Client: One arginine stands out at this site, a positive charge on a target helix beside a leucine and an isoleucine. The target is a DUF2757 family protein from Bacillales, and I have a 70-residue minibinder for it.

Target sequence: MSIRYTCRCCGMKIAEFDESQVTEAQLGFDSLTPEERALIISREQSGDTVVSITCDYCREALIQHPELSLVGNPLQ

Starting binder: PSREELLEMFHERLEEMEEEFEEMMEVMDEQDAEDGFSRRMRRRIRRVRGRLFRRKFLLENKALIRMIIQ

Co-folded model of the target and the binder:
Amino acid sequence: MSIRYTCRCCGMKIAEFDESQVTEAQLGFDSLTPEERALIISREQSGDTVVSITCDYCREALIQHPELSLVGNPLQ
Amino acid sequence: PSREELLEMFHERLEEMEEEFEEMMEVMDEQDAEDGFSRRMRRRIRRVRGRLFRRKFLLENKALIRMIIQ
């Protein structure tokens, strides 16, 4: 099983870990509220975990135009 | 408040979060080193942790962001 990080703005894969290599605490999951966890972290039918975050390219756009954070796939 | 003032508030909150985040990241990275994680693995973990916290920040500040677009 893997933990896969994708960009919510452009869909690019950012990173991937094997579940045996890391803990949720190391990844910061325990700092999220239940609502935030439900929006950011999902489980696929394969059993893989998908974490929806922002890549470096989209980061700059969101700093300049924070309204883009309100929509799905704002830079595709 | 004007759009310019709202953007300034947003960037001020972002800077404050990044300062708090950097302090926490140093503590967590030191713990990971004591737990035996390699420098390469710690760098990968720091990178994704930082991006997670930025996403958290954006979610927690949706009201301010909505005001900017009004």

Consultant: That is the target's Arg59, beside Leu62 and Ile63. The binder has two helices joined by a loop, and helix 2 makes most of the contacts. All structures and binding changes here are computed, not measured.

Client: The start is the current lead, then. Would the edit Val48→Ile leave it binding any differently?

Consultant: No, essentially no differently in the prediction. Val48, on binder helix 2, rests against the target's Tyr5 and Phe17. Isoleucine keeps both and also reaches target Ile53, to no evident benefit. Valine stays.

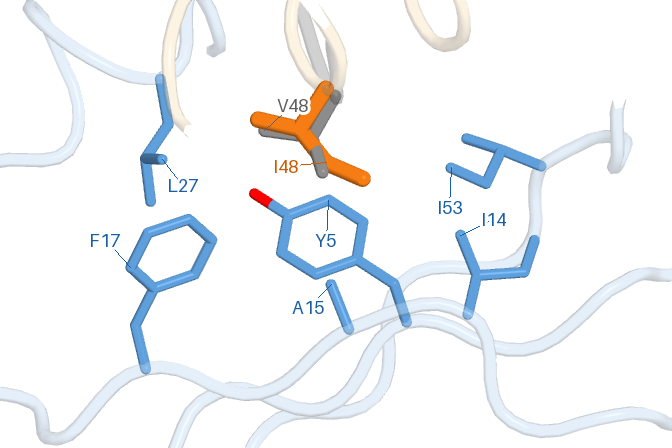
Val48→Ile near target Tyr5, Phe17 and Ile53, with the old side chain gray, the new one orange and target residues blue. Only one of the repeated predictions is pictured each time, with dashes for its possible hydrogen bonds; the text goes by what most predictions agree on, which may be fewer bonds.

Client: Suppose I introduce Arg55→Glu. What happens to binding?

Consultant: Predicted binding stays put. On helix 2, Arg55 hydrogen-bonds to target Ser52 but sits near the like charge of target Arg8. Glutamate forms a salt bridge with Arg8 and bonds to target Thr54 instead. Losses elsewhere may offset that: binder Glu18 gives up its bridge to target Arg59, and binder Leu52 its contact with target Ile53. The edit is not kept.

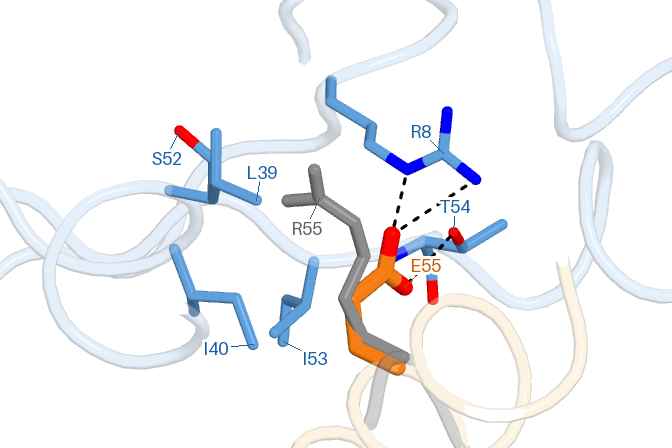
Arg55→Glu with target Arg8, Ser52 and Thr54.

Client: Which direction does affinity move with Phe53→Tyr?

Consultant: Nowhere, as modelled. Phe53 on helix 2 only grazes the target's Gly28 and Ser31, and tyrosine finds no lasting contact, so little seems to be at stake. The current lead stands.

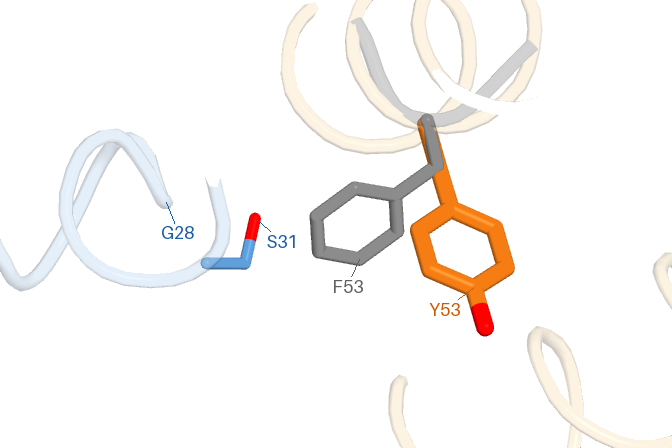
Phe53→Tyr with target Gly28 and Ser31.

Client: Any binding penalty from Leu7→Met + Phe37→Arg + Leu52→Arg?

Consultant: Yes, a large predicted penalty. In the current lead, Leu7 on helix 1 touches target Pro66, Phe37 in the loop touches target Gln26, and Leu52 on helix 2 nestles among target Gly28, Phe29, Leu32, Ile40 and Ile53. The variant cannot be placed reliably, so its contacts are unknown. Putting a charge into that greasy patch is a plausible cause, but this trial cannot separate the edits. All are dropped.

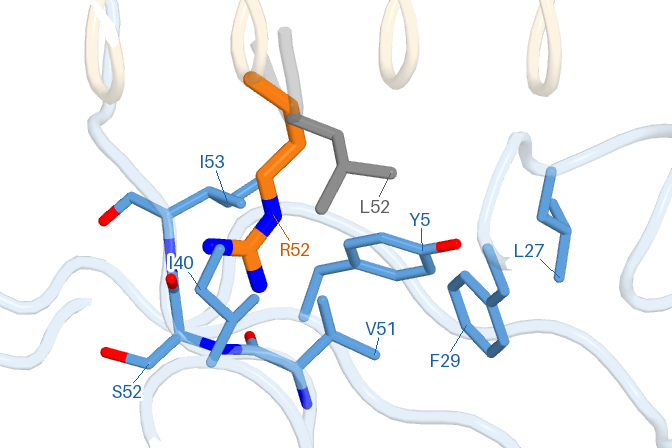
Leu52→Arg laid onto the earlier design's pose, near target Phe29, Ile40 and Ile53.

Client: Would Arg54→Phe bind any differently from the current lead?

Consultant: Yes, far more strongly, by prediction. Arg54 on helix 2 lies against target Arg59, positive beside positive. Phenylalanine still touches Arg59 and extends to the target's Leu62 and Ile63. Relieving repulsion while covering nonpolar surface probably explains the gain, even though binder Leu58 loses target Ser69. This variant becomes the current lead.

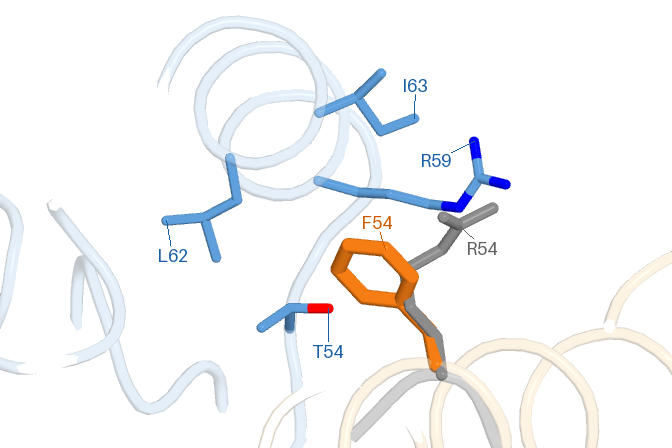
Arg54→Phe with target Arg59, Leu62 and Ile63.

Client: If I introduce Leu52→Phe + Glu60→Gln + Ile65→Phe, what happens?

Consultant: Computed binding decreases sharply. All are on helix 2. Phe52 adds target Phe29 and Val51 to leucine's contacts. Gln60 removes a like charge beside target Glu36 but hardly reaches it, and Phe65 keeps target Pro66 while trading Leu70 for Ser69. The bulkier rings may fit poorly, though the contacts don't single out a cause. The current lead is unchanged.

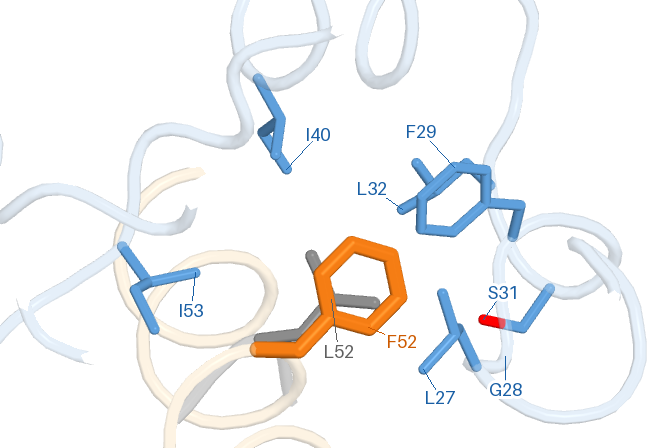
Leu52→Phe with target Phe29, Leu32, Ile40 and Ile53.

Client: Which way does affinity go with Arg44→Ala + Arg49→Lys + Leu52→Lys?

Consultant: Steeply downward, in the prediction. On helix 2, Arg44 hydrogen-bonds to the backbone of target Glu16 and leans on Phe17, while Arg49 bonds to the backbone of target Ala25 and Gln26 and touches Leu27. No dependable bound arrangement emerges for the variant. A charge replacing binder Leu52 is again suspect, but losing Arg44 could matter too. None is carried forward.

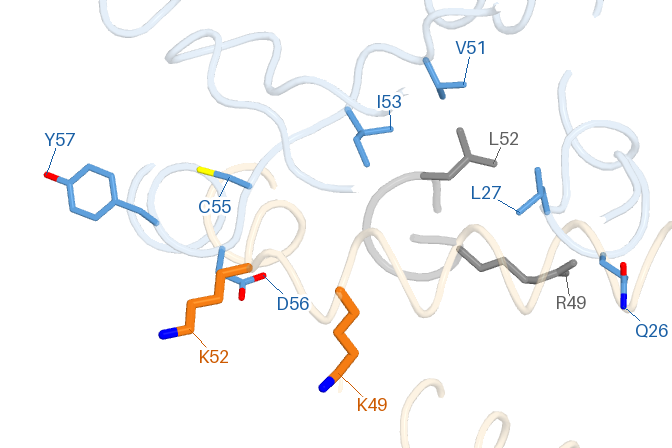
Leu52→Lys + Arg49→Lys laid onto the earlier design's pose, near target Gln26, Leu27 and Ile53.

Client: Is there a penalty for Phe37→Thr?

Consultant: None is predicted, and no bonus either. The loop's phenylalanine rests on target Gln26, which threonine merely brushes. Binder Ile45 picks up contact with Gln26, perhaps compensating. Phe37 stays.

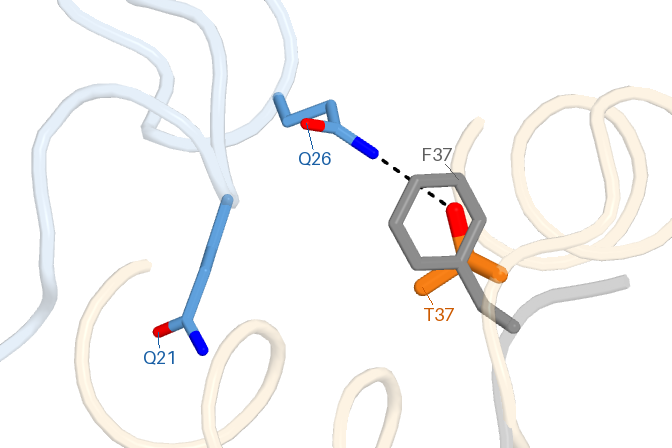
Phe37→Thr with target Gln21 and Gln26.

Client: Would Arg51→Leu change how the binder holds the target?

Consultant: Yes, it is predicted to bind far more weakly. Arg51 on helix 2 lies against target Ile53 and Arg59 and, despite the latter's like charge, forms a salt bridge with target Asp56. Leucine cannot make that bridge, but the variant's placement is too uncertain to show whether that is the cause. The current lead stands.

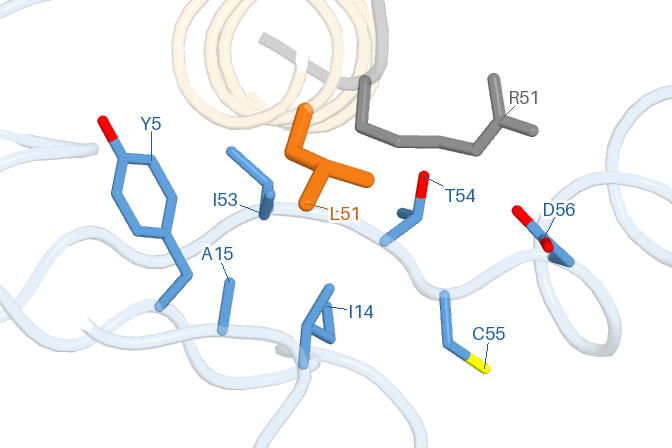
Arg51→Leu laid onto the earlier design's pose, near target Ile53, Cys55 and Asp56.

Client: Say I introduce Arg49→Ile. What does binding do?

Consultant: It is expected to stay put. Isoleucine gives up arginine's hydrogen bonds to the backbone of target Ala25 and Gln26 but still touches Leu27. Elsewhere, binder Phe53 gains target Ser31 and binder Arg55 gains target Ile53. Those hydrogen bonds seem dispensable, though the edit is not adopted in this trial.

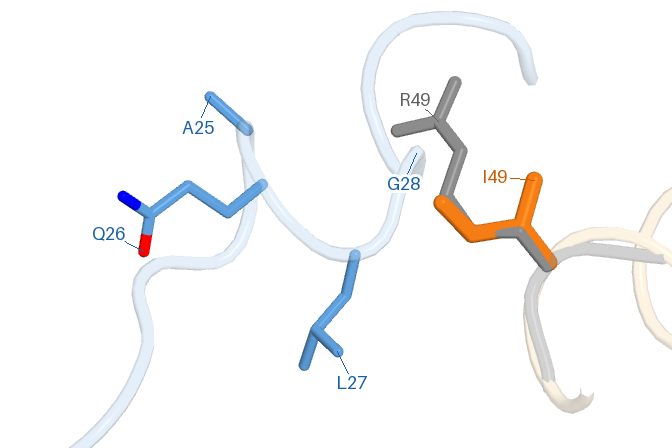
Arg49→Ile with target Ala25, Gln26 and Leu27.

Client: And where does affinity move with Arg49→Met?

Consultant: Nowhere, by prediction. Methionine also sheds the backbone bonds and keeps target Leu27, and binder Phe53 again meets target Ser31. A nonpolar side chain apparently serves as well as arginine here. The current lead remains.

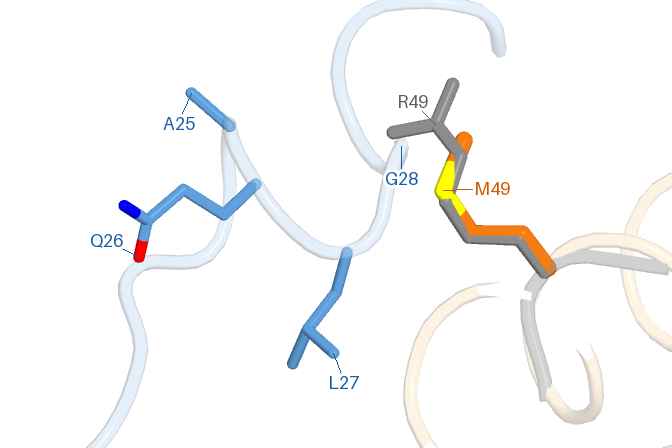
Arg49→Met with target Ala25, Gln26 and Leu27.

Client: Any penalty from Arg49→Ile + Arg51→Leu + Arg55→Thr?

Consultant: None; it's a predicted bonus, and this becomes the current lead. Ile49 keeps target Leu27. Leu51 loses the salt bridge but lies against target Ile53, Cys55, Asp56 and Arg59. Thr55 touches target Arg8, Ile40 and Ile53, with hydrogen bonds to target Thr54 replacing those to Ser52. Removing positive charges near Arg8 and Arg59 may outweigh the losses, which include binder Glu18's bridge to Arg59. Yet Arg51→Leu alone fares very badly, so its effect evidently depends on its companions, and no single edit earns the credit.

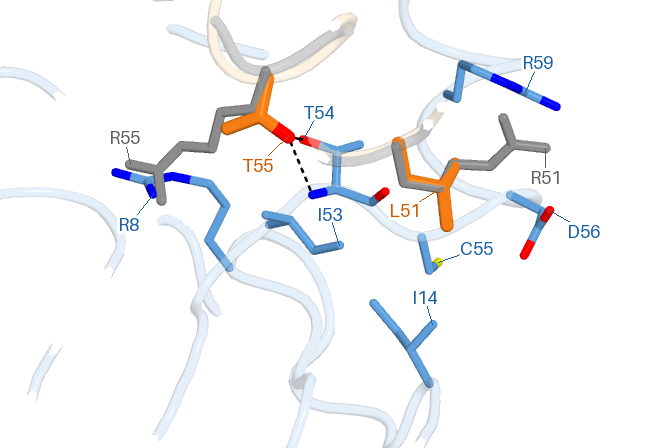
Arg55→Thr + Arg51→Leu with target Arg8, Ile53, Thr54, Asp56 and Arg59.

Client: Would Leu14→Gln + Phe54→Ala + Thr55→Phe bind any differently?

Consultant: Yes, more weakly, as modelled. Leu14 on helix 1 rests on target Ile63, which glutamine scarcely reaches. Ala54 keeps target Arg59 but loses Thr54, Leu62 and Ile63, and Phe55 touches target Thr54 without threonine's hydrogen bonds. Helix 1 also loses its contacts with target Pro66 and Glu67. Thinner packing and lost bonds could both contribute. The edits are dropped.

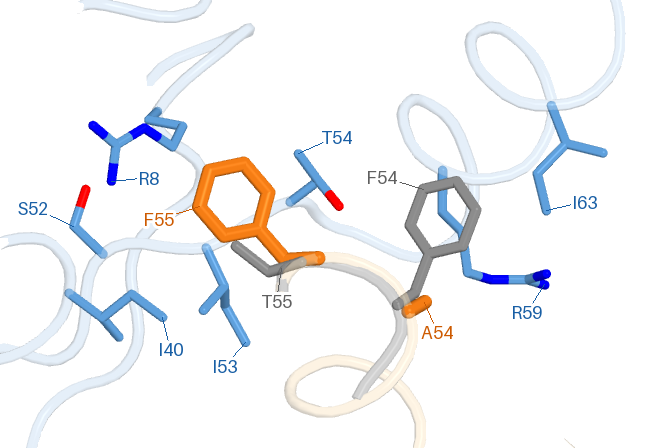
Thr55→Phe + Phe54→Ala with target Arg8, Thr54, Arg59 and Ile63.

Client: What happens if I bring in Arg44→Tyr + Leu51→Phe + Phe53→Gln?

Consultant: Predicted binding decreases. Tyr44 preserves arginine's contacts and adds target Ala15, while Gln53 swaps packing on target Ser31 for a hydrogen bond. Phe51 gains target Ile14 but leaves Cys55 and Arg59, and binder Arg47 loses its bond to the Ile14 backbone. The ring at 51 may disturb its neighbour, though that edit isn't isolated. The current lead holds.

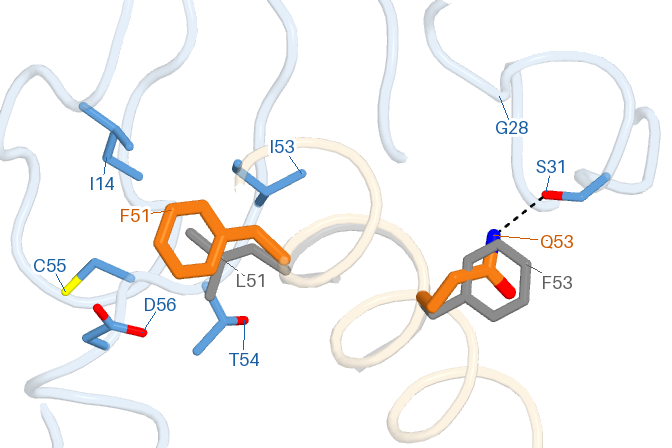
Leu51→Phe + Phe53→Gln with target Ile14, Ser31, Ile53 and Asp56.

Client: In which direction does Asp32→Leu take affinity?

Consultant: Upward, in the prediction. Binder Asp32, on helix 1, has no stable contact with the target. Leucine settles against target Gln26, and binder Asp35 gains a hydrogen bond to the same residue. Glutamine offers both a carbon stem and a polar tip, so the pair probably extends the interface usefully. This is now the current lead.

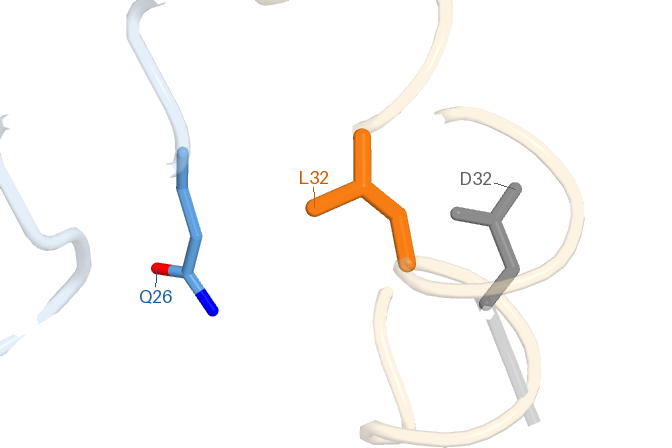
Asp32→Leu with target Gln26.

Client: Does Gln31→Glu + Leu52→Phe + Phe53→Leu carry a penalty?

Consultant: Yes, a penalty is predicted. Binder position 31, on helix 1, has no lasting contact either way. Phe52 adds target Gly28, Phe29 and Ile53 to Leu32 and Ile40, but binder Leu51 loses Ile53, and Leu53 only skims target Ser31, where phenylalanine rests. Crowding at 52 would fit both trials containing that ring, though neither tests it alone. Nothing is kept.

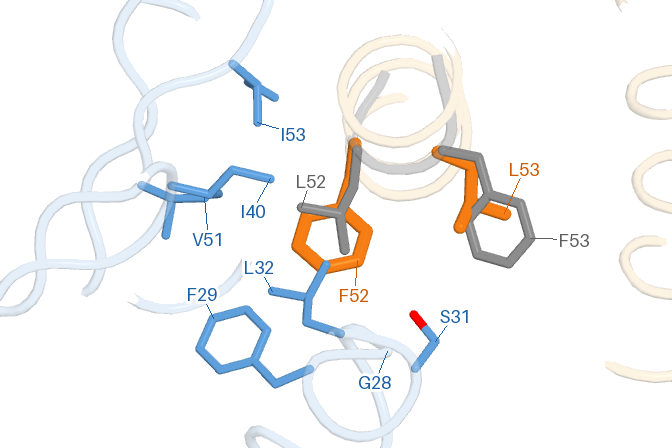
Leu52→Phe + Phe53→Leu with target Phe29, Ser31, Leu32 and Ile53.

Client: Would Ile49→Trp + Glu60→Lys + Ile65→Glu make a difference?

Consultant: Yes, computed binding is weaker. Trp49 keeps target Leu27, adds Gln26 and Gly28, and bonds to the Gln26 backbone. Lys60 leaves target Glu36 rather than pairing with it. Glu65 exchanges packing on target Pro66 and Leu70 for a hydrogen bond to Ser69, and binder Phe53 loses target Ser31. Both replacements of Ile65 lose Leu70, which is suggestive, but each comes with other edits. The current lead stays.

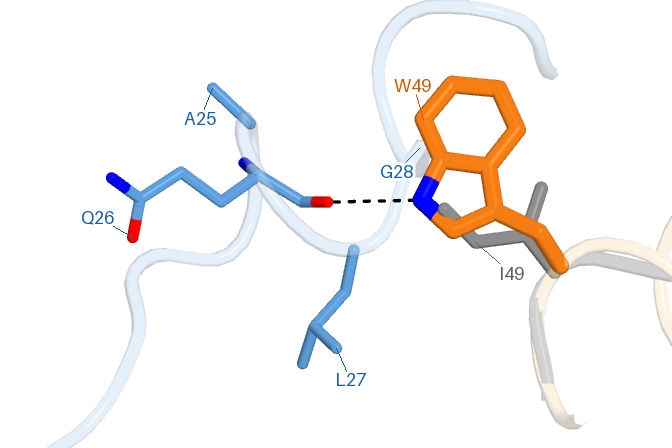
Ile49→Trp with target Gln26, Leu27 and Gly28.

Client: Suppose I make Ile49→Leu. What happens to binding?

Consultant: It stays put, as modelled. Isoleucine sits against target Leu27, whereas leucine only brushes Leu27 and Gly28. Binder Leu52 gains target Gly28 and binder Leu59 gains target Glu36, possibly evening things out. Ile49 is retained.

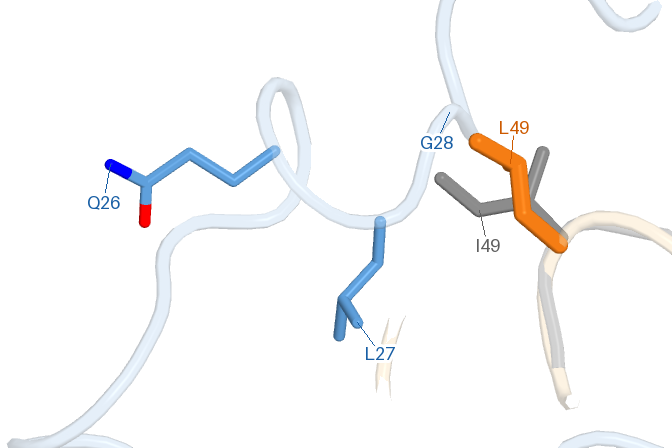
Ile49→Leu with target Gln26, Leu27 and Gly28.

Client: Which design comes out best overall?

Consultant: The one carrying Asp32→Leu + Arg49→Ile + Arg51→Leu + Arg54→Phe + Arg55→Thr. It is predicted to bind far better than the start, and its interface is modelled with confidence.

Its sequence: PSREELLEMFHERLEEMEEEFEEMMEVMDEQLAEDGFSRRMRRRIRRVIGLLFFTKFLLENKALIRMIIQ

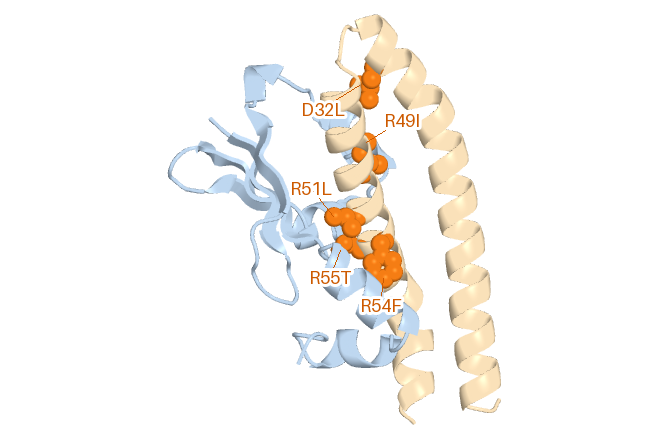
The whole final complex, with the target pale blue, the binder pale orange and side chains that differ from the start as orange spheres.

Client: So what does this target want from a binder?

Consultant: The predictions favor a largely nonpolar centre on binder helix 2. The clearest preference is for phenylalanine over arginine at 54, against target Arg59, Leu62 and Ile63. They also favor leucine at 52, facing target Leu32 and Ile40, and leucine at 51 when accompanied by Ile49 and by Thr55, which bonds to the backbone of target Thr54. On helix 1, they favor leucine at 32 beside target Gln26.

Around that centre, the best design keeps Val48 on target Tyr5 and Phe17, Ile65 on target Pro66 and Leu70, and Leu14 on target Ile63. Its Arg44, Arg47 and Lys56 hydrogen-bond to the target's backbone, though none is tested alone. Binder position 49 accepts several side chains, and the single edits at 37, 48 and 53 change little.

The predictions argue against Arg51→Leu by itself. From combined edits, and so less certainly, they also disfavor a positive charge at binder position 52, phenylalanine at 51 or 52, alanine at 54 together with phenylalanine at 55, and phenylalanine or glutamate at 65.